Interviewer: The target is small ribosomal subunit protein bS16 from candidate phyla bacteria: MLKIRLSRQGRKGRPFYRVVLTEHTKPVKSSFKEVFGWFDPLAHKMEVNVEMIKSWIAKGAQLSERVAKILFAETKDAIFQKFFIERTRTAKTKKEVK

The starting binder is an antibody Fv, numbered sequentially along each chain: VH: QVELVQSGAEVKKPGESLKISCKGSGYEFTFYWVGWVRQAPGKGLEWMGIISAGKDEIRYSPSFQGQVTISADKSISTAYLQWSSLKASDTAMYYCARYNVQLPGGAFDYWGQGTLVTVSS VL: DIALTQPASVSGSPGQSITISCTGTSSDIRDYDFVSWYQQHPGKAPKLMIYEDSKRPSGVSNRFSGSKSGNTASLTISGLQAEDEADYYCSSGGMYGSGYVFGGGTKLTVL

Predicted starting complex, target first:
Amino acid sequence: MLKIRLSRQGRKGRPFYRVVLTEHTKPVKSSFKEVFGWFDPLAHKMEVNVEMIKSWIAKGAQLSERVAKILFAETKDAIFQKFFIERTRTAKTKKEVK
Amino acid sequence: QVELVQSGAEVKKPGESLKISCKGSGYEFTFYWVGWVRQAPGKGLEWMGIISAGKDEIRYSPSFQGQVTISADKSISTAYLQWSSLKASDTAMYYCARYNVQLPGGAFDYWGQGTLVTVSS
Amino acid sequence: DIALTQPASVSGSPGQSITISCTGTSSDIRDYDFVSWYQQHPGKAPKLMIYEDSKRPSGVSNRFSGSKSGNTASLTISGLQAEDEADYYCSSGGMYGSGYVFGGGTKLTVL
Repeated sequence: MLKIRLSRQGRKGRPFYRVVLTEHTKPVKSSFKEVFGWFDPLAHKMEVNVEMIKSWIAKGAQLSERVAKILFAETKDAIFQKFFIERTRTAKTKKEVK
Repeated sequence: QVELVQSGAEVKKPGESLKISCKGSGYEFTFYWVGWVRQAPGKGLEWMGIISAGKDEIRYSPSFQGQVTISADKSISTAYLQWSSLKASDTAMYYCARYNVQLPGGAFDYWGQGTLVTVSS
Repeated sequence: DIALTQPASVSGSPGQSITISCTGTSSDIRDYDFVSWYQQHPGKAPKLMIYEDSKRPSGVSNRFSGSKSGNTASLTISGLQAEDEADYYCSSGGMYGSGYVFGGGTKLTVL
């Protein structure tokens, strides 16, 4: 089972990620099958080959929820929505008891 | 089997226009960017810009912004570099190269053979 | 913005190891400003030798190795051969800046 995941490459306190194709059961930092790009959450910058990712999805690769959310936010392509559950941000309205 | 083939050498006069080409083959053209690199006679490499036909996006070096136009036609897997009015200082070898933005820091992993442009009166 | 400085030339004898440096001059090369190295023989297009500071593309001899420490990236060529005589360029992509930049180039002479 192949999965597209974030692989952390940053030092402690400075996250930096690669977007990678790995075997589902292996540690993320093991050998990669493919690298699709990078993501820097502190700088709010990324570069990812979306078309290449889509081609692997068509071959049956899965996406981690975090990768799927990031790619959907960046592209608005619905293909990524099937890999995550959208949650509301209005938790403060819980228990309004009506 | 990845190959970039550039158009032939050009001899031009100052003030003339020019459009040179770079055709990619052996890979999915829309998965990668194409970059243009200038090398004046006896000088080093200068990055001019990169283009993605897949994203419809162009990034120019500040030194070349407004000096050249980079374009692509994905239906024929071809990138272009063009000048509206050549100067003698445009005399140089011009390379196209496949740019892999998926790598942090980028890399030009395959290069065309170069197009020599000579601009003289 | 980053600018990259290389020595104009280096030389070595066949069989020796040599190192070519690449130093940031207008700002430091940060941990994530990854460096690539290109080899260019006279009259030929450049060839990618090292990417991501130290990785070799398929088909590049393991005699070529790259490293980066602090503000300096280095290309080391071991077992120097006559065909290694060429110009060498470092480069860095501007993940956080104005784009891609090449160093000024280093001419390697094999004596």

Where does it sit?

Designer: All structures and binding effects here are computed predictions, not measurements. Heavy F31 lies against target helix residues E51 and M52, heavy K55 and R59 pair with target E47, and CDR-H3 covers the strands around target F36, G37 and W38. The light chain reaches target loop residues R11, R14 and F16, along with R18 and D40.

Interviewer: What does heavy F31L do?

Designer: Heavy F31, in CDR-H1, rests on target E51 and M52, and its backbone hydrogen-bonds to target N49. The variant ranks far worse than the start. It has no reliable pose, but leucine may be a poor replacement for a broad, flat ring against the helix.

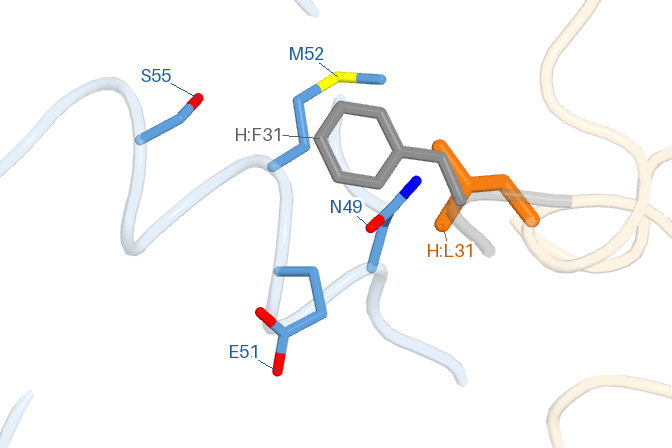
Heavy F31L is shown with the old side chain gray, the new one orange, and target N49, E51, M52 and S55 blue. Each close-up shows one of several predicted models, with close polar atoms joined by dashes; the text goes by what most predictions agree on, which may be fewer bonds.

Interviewer: And light E52W?

Designer: This CDR-L2 glutamate forms a salt bridge with target R18. The substitution is predicted to be harmless, but brings no gain and is not kept. Tryptophan lies against target F16 in a shifted pose, where heavy V101 loses its hydrogen bond to target W38 and heavy Q102 gains one to target E34. Gains and losses may cancel.

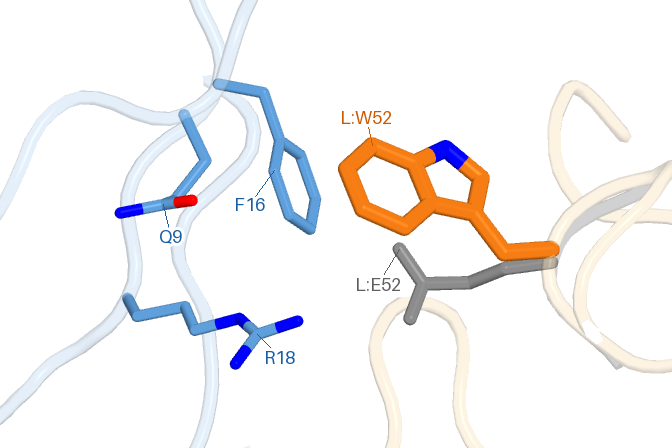
Light E52W is shown with target Q9, F16 and R18, the old binder laid onto the new pose.

Interviewer: What about light M95G?

Designer: Light M95, in CDR-L3, contacts target F16 and W38. The variant ranks about level with the start, which stays. Glycine makes no lasting contact, and light Y96 lets go of target D40 and A43, so the methionine seems to offer little net benefit.

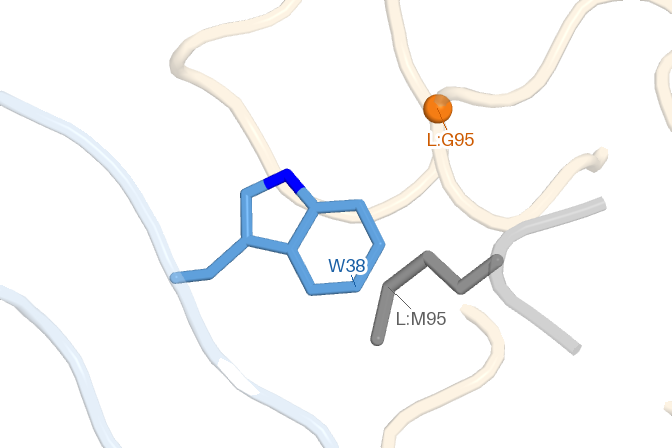
Light M95G is shown with target W38, the old binder laid onto the new pose.

Interviewer: How does light F34Y fare?

Designer: Light F34, in CDR-L1, leans on target F16. The predicted effect is neutral, and the substitution is not kept. Tyrosine preserves the ring contact, its hydroxyl apparently adding little. Heavy K55 loses its salt bridge to target E47, which suggests that bridge is dispensable.

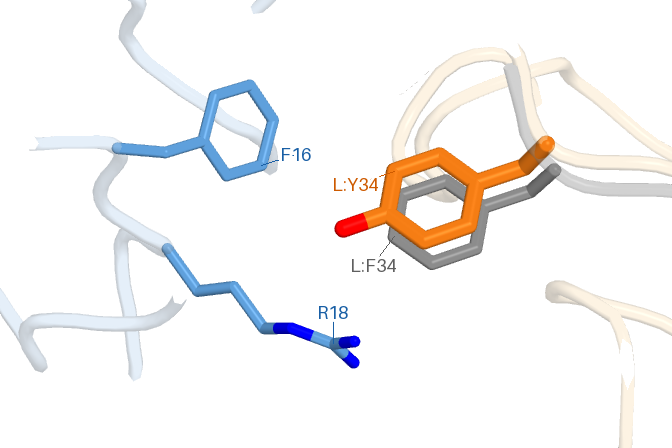
Light F34Y appears beside target F16 and R18.

Interviewer: What happens with heavy R59D?

Designer: This CDR-H2 arginine makes a salt bridge with target E47. The substitution is computed to be strongly unfavorable. No dependable pose emerges, but the likely cause is that an attraction becomes a repulsion between two carboxylates.

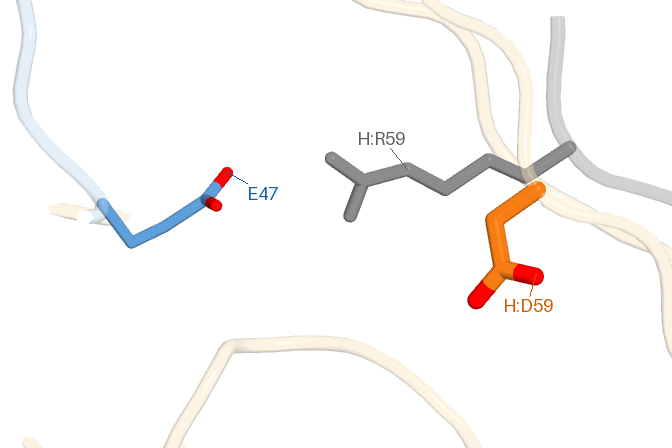
Heavy R59D appears beside target E47.

Interviewer: And next door, heavy I58T?

Designer: Heavy I58, also in CDR-H2, has no consistent contact with the target. The variant ranks about the same, so the start remains the best design so far. Threonine makes no steady contact either, probably explaining why its added polarity matters little.

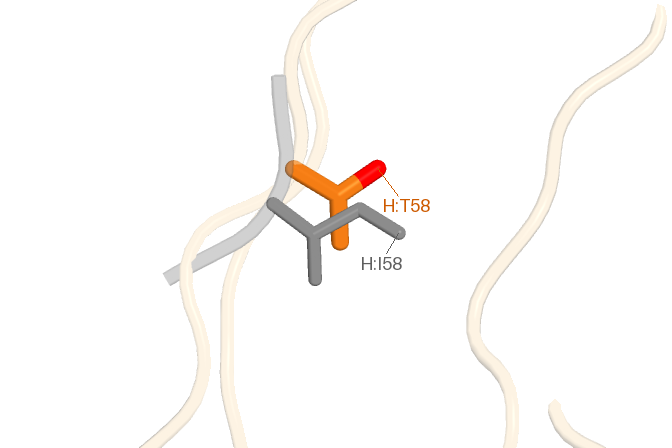
Heavy I58T is shown with no target residue close enough to draw.

Interviewer: What about heavy V101E/Q102F?

Designer: Both sit in CDR-H3. Heavy V101 touches target E47 and makes a backbone hydrogen bond to target W38, while heavy Q102 lies over target F36, G37 and N49. The pair ranks lower. There is no trustworthy pose to inspect. Glutamate might repel target E47, or phenylalanine might crowd the strand, but their effects cannot be separated.

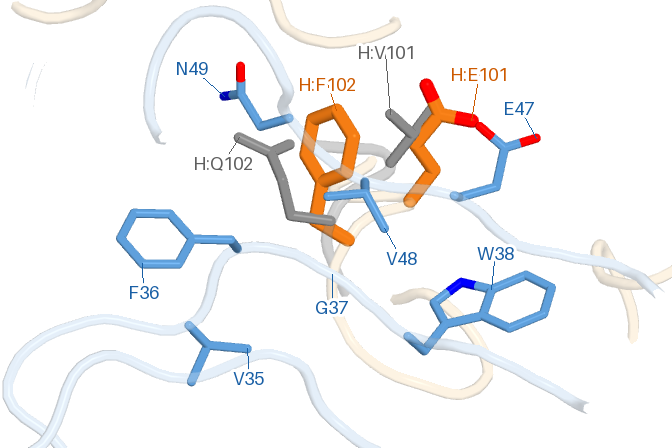
Heavy V101E/Q102F is shown with target V35 through W38 and E47 through N49.

Interviewer: How does light F34M compare?

Designer: It removes the ring that meets target F16. The predicted effect is positive, and this becomes the best design so far. Methionine only grazes target R18, so added contact does not explain the gain. A flexible side chain may settle here more easily than either phenylalanine or tyrosine.

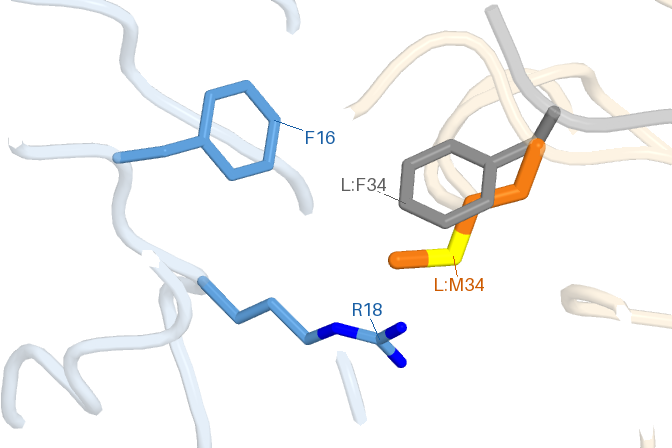
Light F34M appears beside target F16 and R18.

Interviewer: On that background, what does heavy F31V/P104G do?

Designer: Heavy F31 covers target E51 and M52, and heavy P104, in CDR-H3, nestles among target F16, R18 and W38. The pair is predicted to be very harmful. The binder cannot be placed with confidence. Both substitutions remove packing surface, and glycine may loosen a loop that proline stiffens, but neither can be blamed alone.

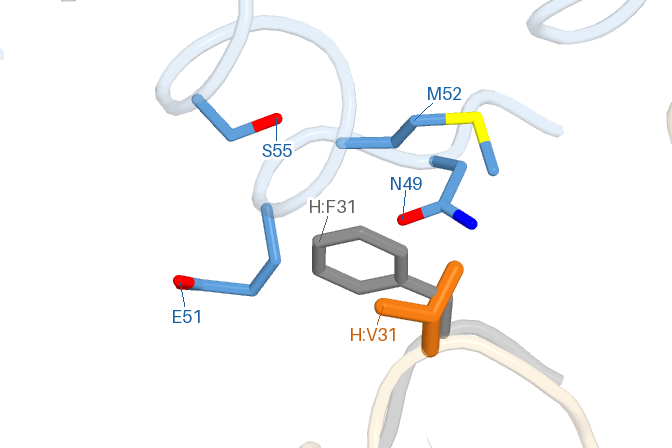
Heavy F31V is shown with target N49, E51, M52 and S55, the variant laid onto the earlier design's pose.

Interviewer: And heavy V101L?

Designer: In the best design so far, this valine sits against target E47. The variant ranks worse. Leucine keeps that contact and reaches target V48, while the bridge from heavy K55 to target E47 disappears. That bridge also goes without cost in light F34Y, so a likelier reason is that compact, beta-branched valine suits the loop beside the target's strand.

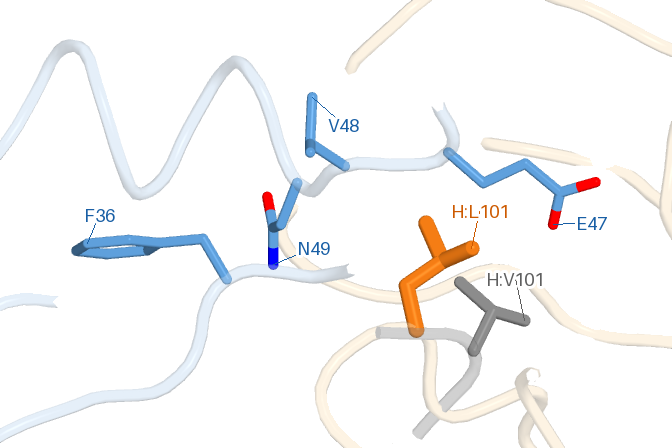
Heavy V101L is shown with target F36, E47, V48 and N49.

Interviewer: What about light M95G/Y100G?

Designer: In CDR-L3, light M95 touches target F16 and W38, whereas light Y100 has no stable target contact. The pair is computed to be favorable and is carried forward with light F34M. Light G95 just brushes target W38 and E47, and light G100 still makes no steady contact. Removing bulk may let the loop settle differently. Light M95G alone is neutral in the starting design, but the background differs here, so the credit stays with the pair.

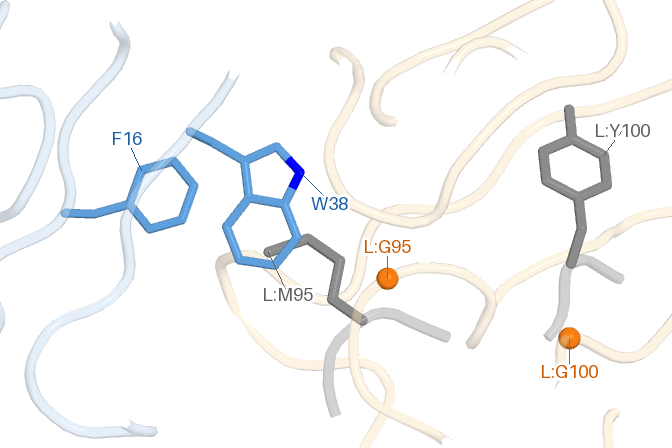
Light M95G/Y100G appears with target F16 and W38.

Interviewer: What does the reversion light M34F do now?

Designer: The methionine has only a glancing contact with target R18. The predicted effect is negative, so methionine stays. Phenylalanine regains its packing against target F16, yet ranks below methionine in both backgrounds. An extra aromatic contact is evidently no guarantee of a better fit.

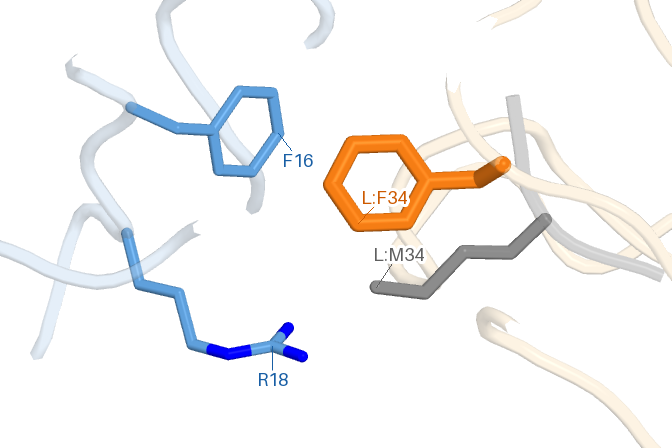
Light M34F appears beside target F16 and R18.

Interviewer: How about heavy Q102L?

Designer: The glutamine lies across target F36, G37 and N49. This variant ranks far lower. Leucine keeps those contacts and adds target V48, but heavy V101 parts from target E47, heavy P104 from target W38, and light Y96 from target A43. A branched hydrocarbon in place of a slender polar side chain may unseat the neighboring contacts.

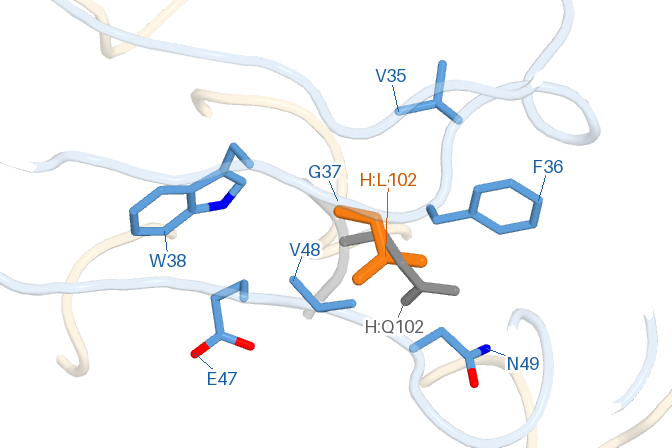
Heavy Q102L is shown with target V35 through W38 and E47 through N49.

Interviewer: And heavy L103H?

Designer: This CDR-H3 leucine only skims target W38. The substitution is predicted to be helpful and joins the best design so far. Histidine touches target W38 just as lightly, so the contacts do not explain the result. A more polar residue may suit the loop itself.

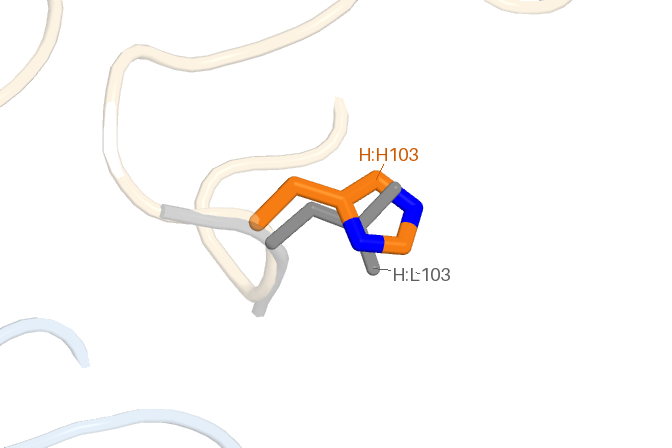
Heavy L103H is shown with no target residue close enough to draw.

Interviewer: What happens with light Y96R?

Designer: This CDR-L3 tyrosine now packs against target W38, D40, A43 and K45 and hydrogen-bonds to D40. The substitution is computed to be unfavorable. Arginine retains only a faint contact with target K45 and forms no salt bridge with target D40. Losing the ring's packing probably matters, and the nearby lysine may repel the new charge.

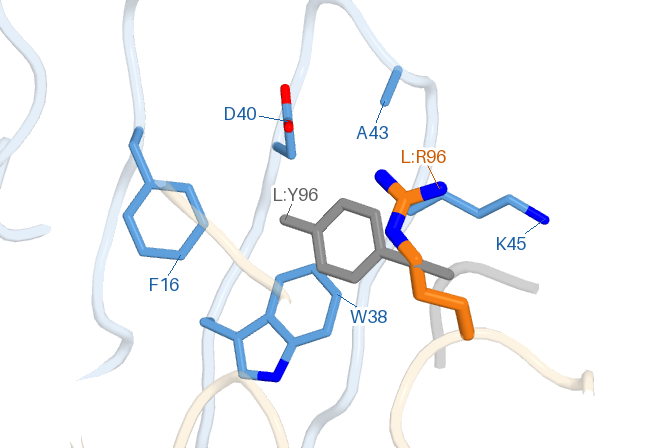
Light Y96R is shown with target F16, W38, D40, A43 and K45.

Interviewer: What about heavy V101Y/light Y96F?

Designer: Heavy V101 has its contact with target E47 and its backbone bond to target W38, while light Y96 occupies the patch around target D40. The variant ranks far worse. Heavy Y101 lies along target E47, V48 and N49, bonding to the V48 backbone instead of W38. Light F96 moves to target E47, touching it and making a backbone hydrogen bond. Extra bulk on the heavy chain or the missing hydroxyl on the light could drive this rearrangement.

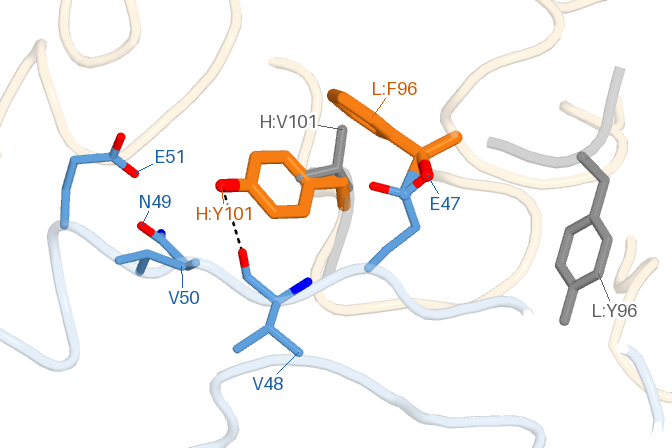
Heavy V101Y/light Y96F is shown with target E47 through E51, the old binder laid onto the new pose.

Interviewer: And heavy F31S/light G95Q?

Designer: Heavy F31 rests on target E51 and M52, while light G95 scarcely reaches target W38, K45 and E47. The predicted effect is strongly negative. Serine keeps the backbone bond to target N49 but loses the helix packing, and glutamine merely brushes target K45. Heavy P104 and light Y96 lose packing on target R18 and D40, respectively, although heavy K55 gains a bond to the target V48 backbone and light D31 packs against target R11. Loss of the ring as a cause would agree with heavy F31L, but the glutamine may contribute.

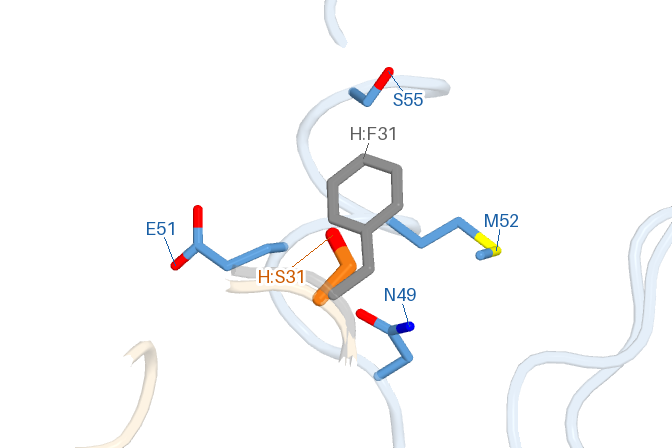
Heavy F31S is shown with target N49, E51, M52 and S55.

Interviewer: Which design ranks highest overall?

Designer: It carries heavy L103H and light F34M/M95G/Y100G: VH: QVELVQSGAEVKKPGESLKISCKGSGYEFTFYWVGWVRQAPGKGLEWMGIISAGKDEIRYSPSFQGQVTISADKSISTAYLQWSSLKASDTAMYYCARYNVQHPGGAFDYWGQGTLVTVSS VL: DIALTQPASVSGSPGQSITISCTGTSSDIRDYDMVSWYQQHPGKAPKLMIYEDSKRPSGVSNRFSGSKSGNTASLTISGLQAEDEADYYCSSGGGYGSGGVFGGGTKLTVL

It ranks far better than the start, and its predicted interface is moderately confident.

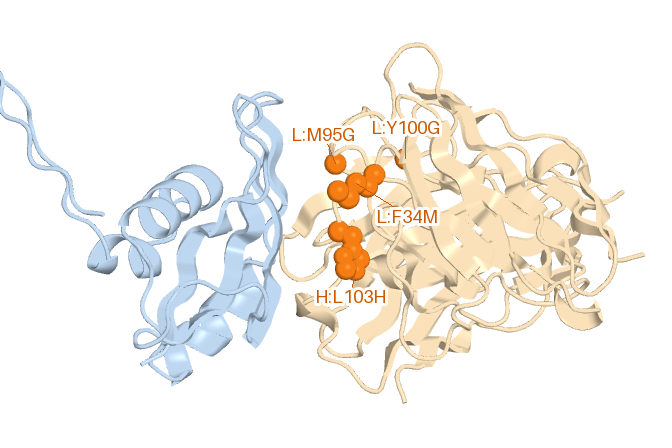
The final complex is shown with the target pale blue, the binder pale orange, and side chains that differ from the start as orange spheres.

Interviewer: What does this target want from a binder?

Designer: The predictions favor an aromatic ring at heavy 31 against target E51 and M52, and a positive charge at heavy 59 facing target E47. Along the strands, they favor compact valine at heavy 101 and polar glutamine at heavy 102, with tyrosine at light 96 beside target W38 and D40. Heavy P104 packs among target F16, R18 and W38, though its contribution is never isolated. Light D31 pairs with target R11 and R14, and light Y32 lies on target R14 and F16, but neither is varied. The bridge from light E52 to target R18 appears replaceable.

The predicted gains come at positions that end up with little direct contact: methionine at light 34, glycines together at light 95 and 100, and histidine at heavy 103. The predictions disfavor shrinking heavy F31, placing an acid opposite target E47, enlarging heavy V101, making heavy Q102 hydrophobic, or putting arginine at light 96. They favor keeping the central contacts intact while adjusting the loop residues around them.